The target was a bacterial protein containing a response regulator receiver domain, and its partner was a nanobody (VHH) of 126 residues.

Target sequence: MAIKILIVDDEKAILSLLHRILTKFDFAVDVAESGEEGIHKILKTTYDLILTDIKMPGMSGGDLLNYVKVKVDQSLPVIAMSGTPWLFENSNFDAVIAKPFSKEELLEVMSRFVQITEP

Starting nanobody: EVQLLESGGGEVQPGGSLRLSCAASGFTFSKYIMSWYRQAPGKQREWVSTIPTEDDAIYAESVKGRFTISRDNAKNTLYLQMSSLRAEDTAVYYCAAFIVDDSGGDLAHTNAEFYWGQGTLVTVKP

Modelled complex:
């Protein structure tokens, strides 16, 4: 079974880029442009990992984190992407990746939670 | 046609309570995530609360414990019960529906949009 990843970010260009990168590593990747879209998809599909931007219009990545940990699955890894990662050192995110990041940095952090299969 | 009509706004004293309603039509209400947003004068629209199901709600930290979101899927109506109101709660409150057309089966490419009501003004007197 393919490892299923949900990516939540209000910027379509970021979603498209990350979708392409992660699909090359045989992940099954869904994208969401808002917290509400993310929740919609979480209600329809079981994901192995969520990658979310923190600062988004409306519901933040932090609000989404709280929903996932409290209402969905406390053990589901939620990784934040942030230009200000120091603000989230004491958060309940499973990891925080500093923006900008490389493909290698992303995969290294993800490897702590899911298996990476080289293409 | 998607329509969302808010009501229940008004003036209230600090510490007071109001109940907002949003009558929905033009879509299958029970299928979709509903939210309240608000916009204070001179500020950007701010998320208040989201209700994915009748028994599942999530709140912005600033309103947690004071506001309760609920929905009646039989009446196609979304509610926001507000209590312990403060001056910073003064805003136009908007009902929002997040409507997704995923009939094509491609979760990577969904047709999804927010639909907004016209808003109802809540004023908490100084």

The site lay mainly on two helices and a neighbouring loop. The target's Glu36 accepted hydrogen bonds from the nanobody's Ser35 and Tyr37, while Ile33, Phe98 and Phe114 packed around it. To one side, the nanobody's framework and CDR2 covered the target's Gly58, Met59, Asp63 and Tyr67; to the other, CDR3 reached its His40 and Lys44. Numbering is sequential along each chain and follows no antibody scheme.

Nothing was measured: all structures and effects on binding came from computational prediction. Each round mutated the template, the best nanobody so far, and compared the variant with it.

Round 1 evaluated Asp102Glu with Leu107His, both in CDR3. The variant was predicted to bind about as strongly as the template. Glutamate preserved the salt bridge from position 102 to the target's Lys44, suggesting some tolerance in the length of the acid. Leu107 had only grazed the target's Asp30 and Val31, and histidine found no stable partner. Neither mutation was kept.

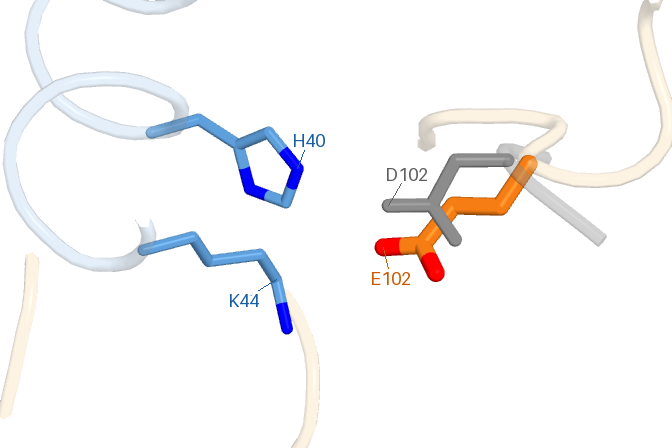
Asp102Glu is shown near the target's His40 and Lys44, with the old side chain in gray, the new one in orange and target residues in blue. Each close-up shows one of several predicted models, with close polar atoms joined by dashes; the discussion ignores those that don't recur across predictions.

In round 2, given Phe114Asp in CDR3, predicted binding dropped sharply. The phenyl ring had rested against the target's Glu36, whereas the variant could not be placed reliably on the target. Aspartate removed that packing surface and would have brought a negative charge close to a carboxylate, a likely source of repulsion. Phe114 stayed.

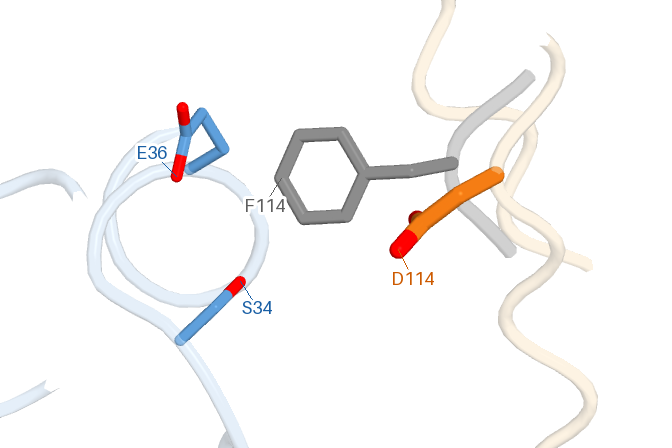
Phe114Asp is shown with the target's Ser34 and Glu36.

Introduced into CDR3 in round 3, Ile99Val was a setback for modelled binding and was discarded. Neither side chain touched the target consistently, so the contacts did not explain the loss. The missing methyl group may have helped support the loop from within.

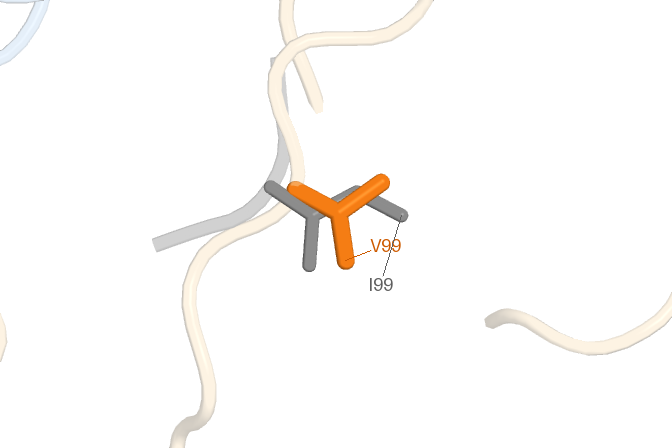
Ile99Val is shown with no target residue near enough to be drawn.

Round 4 examined His109Tyr in CDR3, and the result was a predicted gain over the template. Histidine had made no lasting contact, but tyrosine packed against Val31, in a strand of the target. The backbone of the nanobody's adjacent Ala108 also gained hydrogen bonds to the Val31 backbone and to the target's Lys41. The larger ring apparently settled this stretch of loop where its main chain could pair with the strand. The variant became the template.

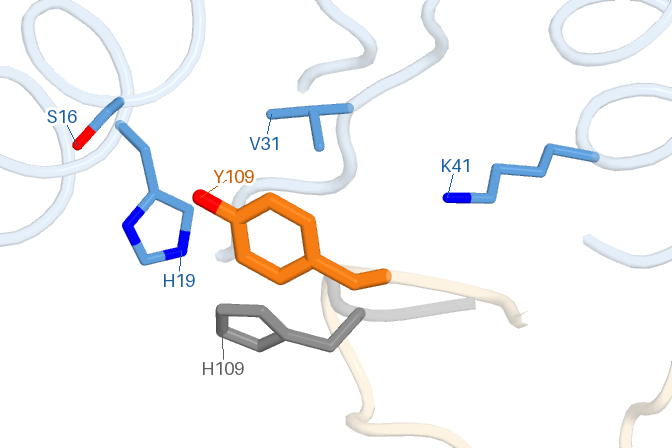
His109Tyr is shown among the target's Ser16, His19, Val31 and Lys41.

Round 5 tested Ile33Val in CDR1. This nanobody was predicted to bind far more weakly than the template and was set aside. Isoleucine had spanned Glu36, Ile39 and His40 on the target helix; with valine, no dependable binding arrangement emerged. Both residues are hydrophobic and β-branched, which pointed to side-chain reach as the important difference.

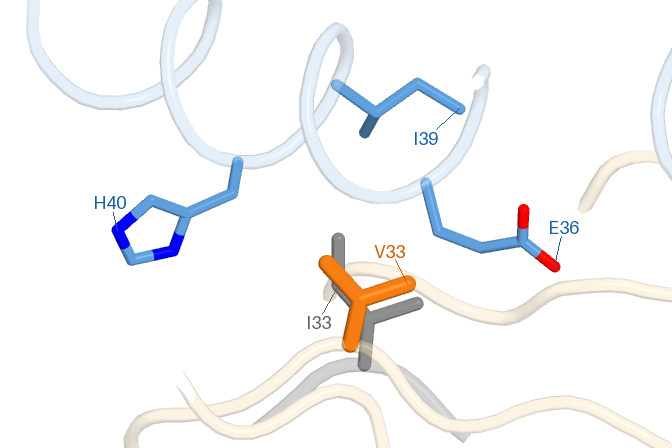
Ile33Val is shown beside the target's Glu36, Ile39 and His40.

With Thr50Tyr in CDR2 and Phe114Asn in CDR3, computed binding fell steeply in round 6. Threonine had lain against the target's Met59 and phenylalanine against its Glu36, but the variant's position on the target was uncertain. Tyrosine may have crowded the first site, or asparagine may have left the second poorly covered. Their effects could not be separated, and both were rejected.

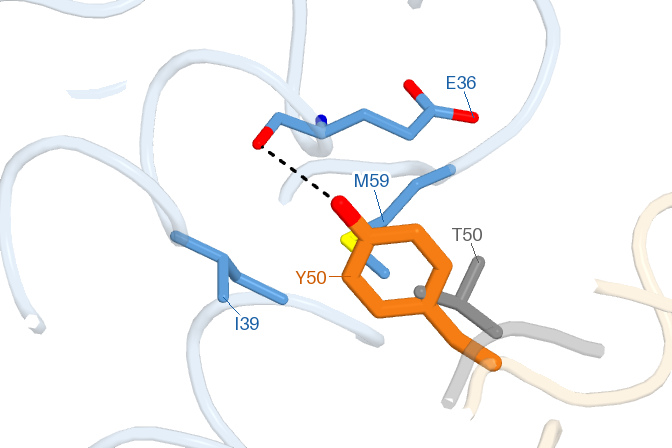
Thr50Tyr is shown with the target's Glu36, Ile39 and Met59.

Placed in CDR3 in round 7, Ala108Glu was unfavourable for predicted binding. Alanine had packed against the target's His19 while its backbone bonded to Val31 and Lys41. Glutamate instead formed a hydrogen bond to His19 and, through its backbone, another to the target's Asp30. These new polar contacts seemingly did not repay the loss of main-chain pairing with the strand, and alanine was retained.

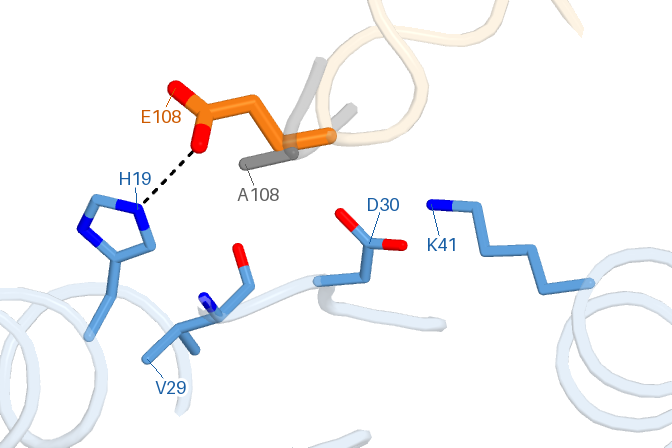
Ala108Glu is shown among the target's His19, Val29, Asp30 and Lys41.

For Thr110Ser in CDR3, examined in round 8, the computed result was near parity with the template. Threonine had hydrogen-bonded to the target's Glu37 and leaned on its Lys41, whereas serine only brushed them. Since loosening these contacts cost so little, they probably contributed only modestly. The template was unchanged.

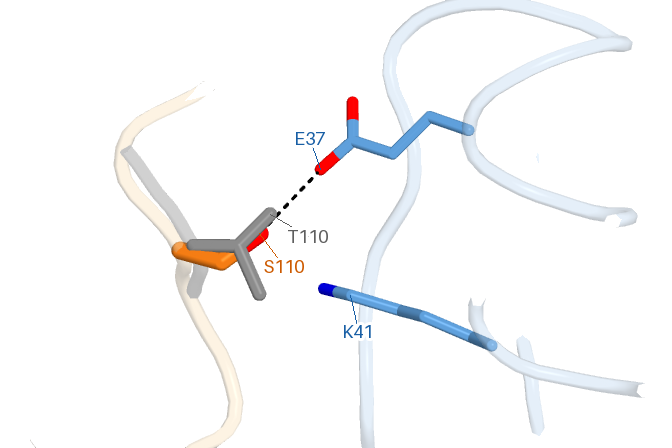
Thr110Ser is shown with the target's Glu37 and Lys41.

Round 9 evaluated Ala108His, and the variant was expected to bind more weakly than the template. Histidine gave up alanine's contacts with the target's His19 and Val31 and scarcely reached Lys41. Elsewhere in CDR3, Asp102 lost a hydrogen bond to the target's His40 and its salt bridge with Lys44. Two larger residues of different chemistry had now disrupted the same backbone pairing, suggesting that position 108 needed to be small. Alanine again stayed.

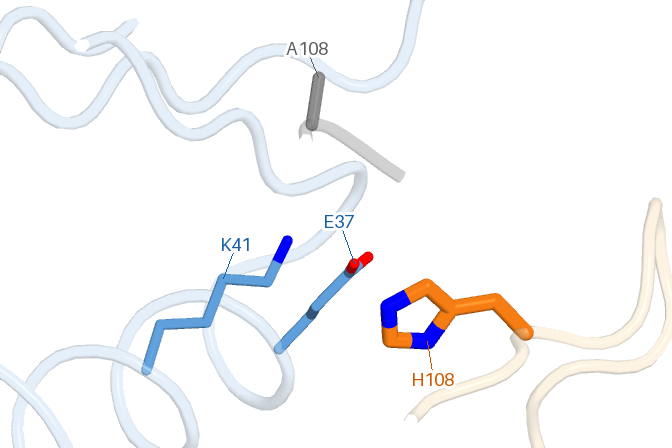
Ala108His is shown near the target's Glu37 and Lys41, with the old nanobody superimposed on the new pose.

In round 10, given Glu54Asn in CDR2, predicted binding rose. Glutamate had held no steady contact, and asparagine only skimmed the target's Leu43 and Tyr67. The nanobody's Phe114 gained packing against the target's Ser34, while its Asp56 lost a hydrogen bond to Tyr67. These shifts offered no clear explanation, although a shorter, neutral amide may sit more easily than a carboxylate beside a largely nonpolar patch. Asn54 joined Tyr109 in the template.

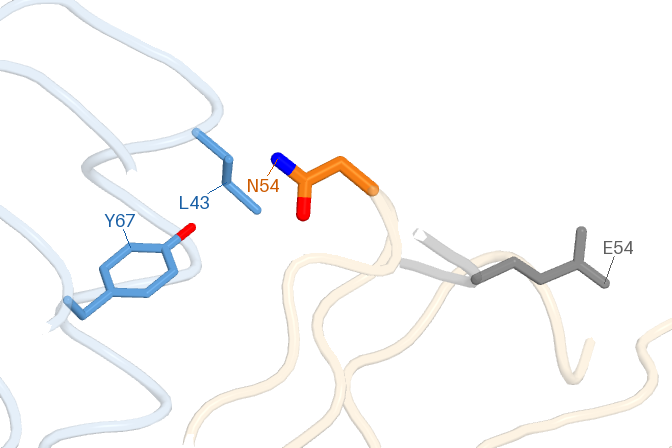
Glu54Asn is shown near the target's Leu43 and Tyr67, with the old nanobody superimposed on the new pose.

Introduced together in round 11, Ile33Thr in CDR1 and Phe98Tyr in CDR3 were a severe setback for modelled binding. Ile33 had covered the target's Glu36, Ile39 and His40, and Phe98 its Glu36 and Glu37; the variant yielded no trustworthy complex. A shorter, more polar residue at position 33 was a plausible cause in light of round 5, but the added hydroxyl at position 98 could also have interfered. Neither was adopted.

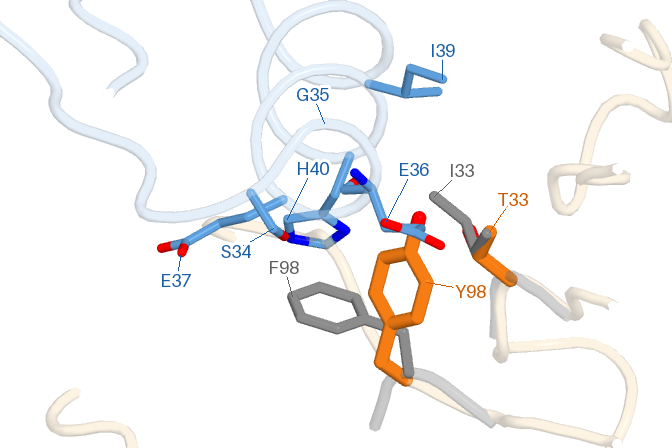
Ile33Thr and Phe98Tyr are shown with target residues including Glu36, Glu37, Ile39 and His40, the variant being laid onto the earlier design's pose.

Round 12 examined Lys31Glu in CDR1 and found predicted binding on a par with the template. Neither residue engaged the target steadily, which may explain why reversing the charge mattered little. The nanobody's Asn54 gained packing against the target's Leu43, and its Ala108 a backbone hydrogen bond to Asp30, without evident benefit. Lys31 remained.

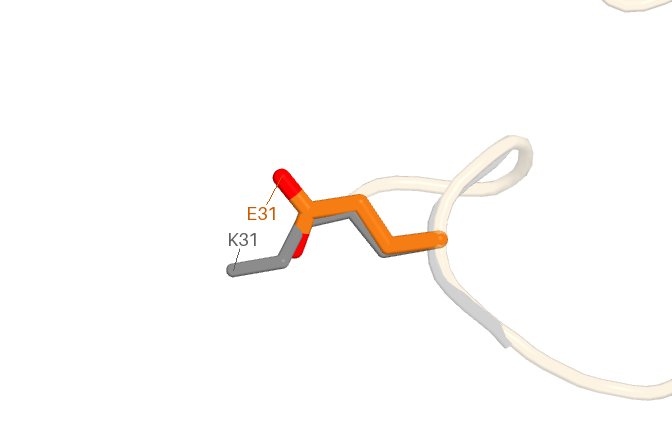
Lys31Glu is shown with no target residue close enough to appear.

Round 13 tested Ile33Val again, now in the template carrying Asn54. The variant was predicted to bind more weakly, though the loss was smaller than in round 5. This time its contacts could be read: valine kept the target's Glu36 but lost Ile39 and His40. That supported the inference that isoleucine's extra carbon bridged adjacent turns of the helix, and Ile33 was preserved. New packing between the nanobody's Asn54 and the target's Leu43 did not compensate.

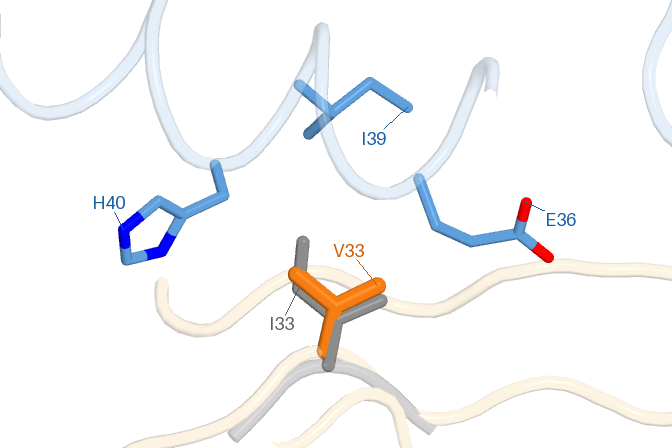
Ile33Val is shown with the target's Glu36, Ile39 and His40.

With Phe98Leu and Leu107Pro in CDR3, computed binding increased in round 14. Leucine packed against the target's Glu36 and Glu37 as phenylalanine had, and proline, like its predecessor, made only glancing contact with Asp30 and Lys41. The new contacts arose elsewhere, from the nanobody's Asn54 to the target's Leu43 and from its Ala112 to Glu37. Leucine may have allowed closer seating, or proline may have stiffened the loop, but neither could be credited alone. Both entered the template.

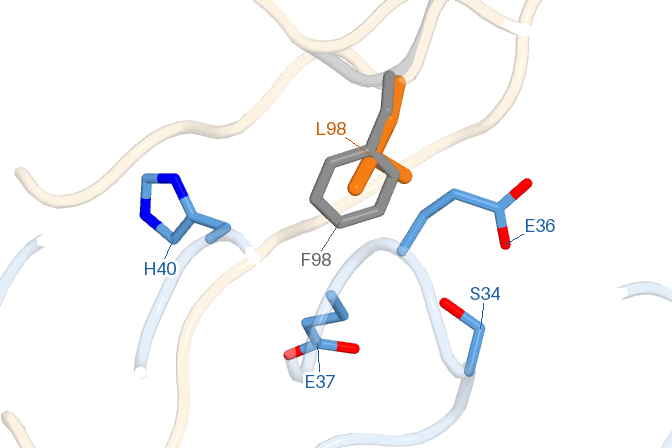
Phe98Leu is shown among the target's Ser34, Glu36, Glu37 and His40.

Introduced in round 15, Phe114His was roughly neutral for predicted binding and was not kept. Packing against the target's Ser34 and Glu36 gave way to a hydrogen bond with Glu36. An imidazole can donate such a bond to a carboxylate, which perhaps offset the lost packing.

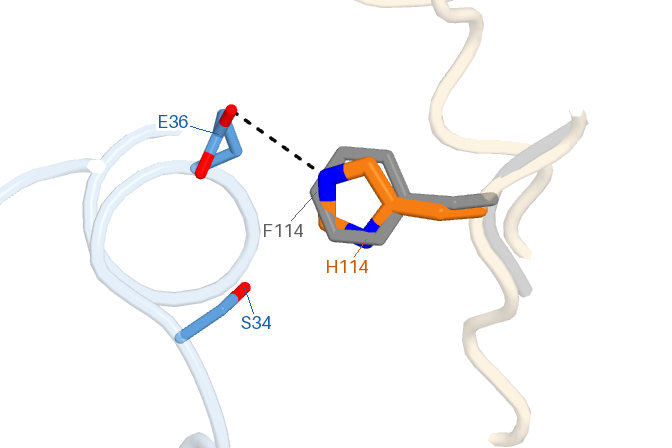
Phe114His is shown beside the target's Ser34 and Glu36.

Round 16 examined Phe114Tyr, and the modelled result was approximate parity with the template. Tyrosine retained the packing against the target's Ser34 and Glu36 and added hydrogen bonds to both. Those bonds may merely have replaced ones that the same groups would otherwise make with water. Phenylalanine remained in place.

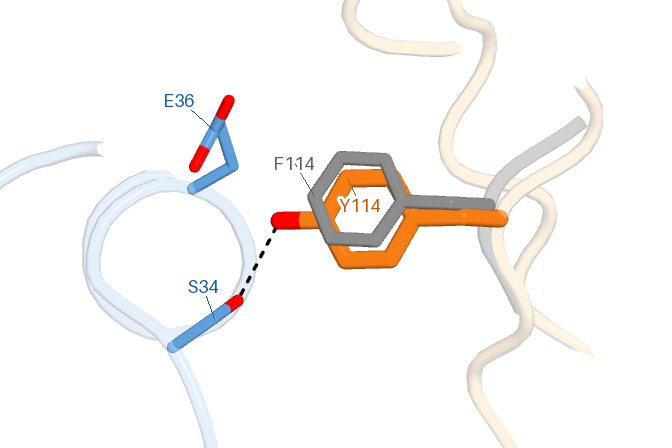
Phe114Tyr is shown beside the target's Ser34 and Glu36.

The best design was therefore that of round 14, carrying Glu54Asn, Phe98Leu, Leu107Pro and His109Tyr. It was predicted to bind far better than the starting nanobody, and its interface was modelled with confidence.

Final nanobody: EVQLLESGGGEVQPGGSLRLSCAASGFTFSKYIMSWYRQAPGKQREWVSTIPTNDDAIYAESVKGRFTISRDNAKNTLYLQMSSLRAEDTAVYYCAALIVDDSGGDPAYTNAEFYWGQGTLVTVKP

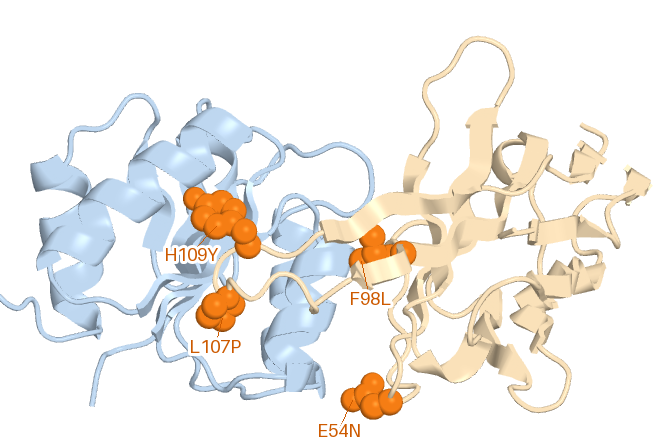
The whole final complex is shown with the target in pale blue, the nanobody in pale orange and the side chains that differ from the start as orange spheres.

Overall, the predictions favoured a binder that enclosed the target's Glu36, with isoleucine at position 33 to reach along the helix, a hydrophobic residue at 98 and an aromatic ring at 114, where phenylalanine, histidine and tyrosine served about equally. The nanobody's hydrogen-bond donors Ser35 and Tyr37, and its Trp47, Pro52, Ile58 and Val100, also lined the interface, although they were never varied. Toward the target's Val31 strand, the preferred arrangement was tyrosine at 109 beside a small residue at 108 whose backbone could pair with the strand. Neutral asparagine was favoured over glutamate at 54, either acid at 102 reached the target's Lys44, and proline at 107 was supported only in company with leucine at 98.

The predictions argued against shortening Ile33 or Ile99, enlarging Ala108, placing aspartate at 114, or combining Tyr50 with Asn114. They gave little reward for extra hydrogen bonds alone, and appeared to favour close side-chain fit and a CDR3 backbone seated against the target.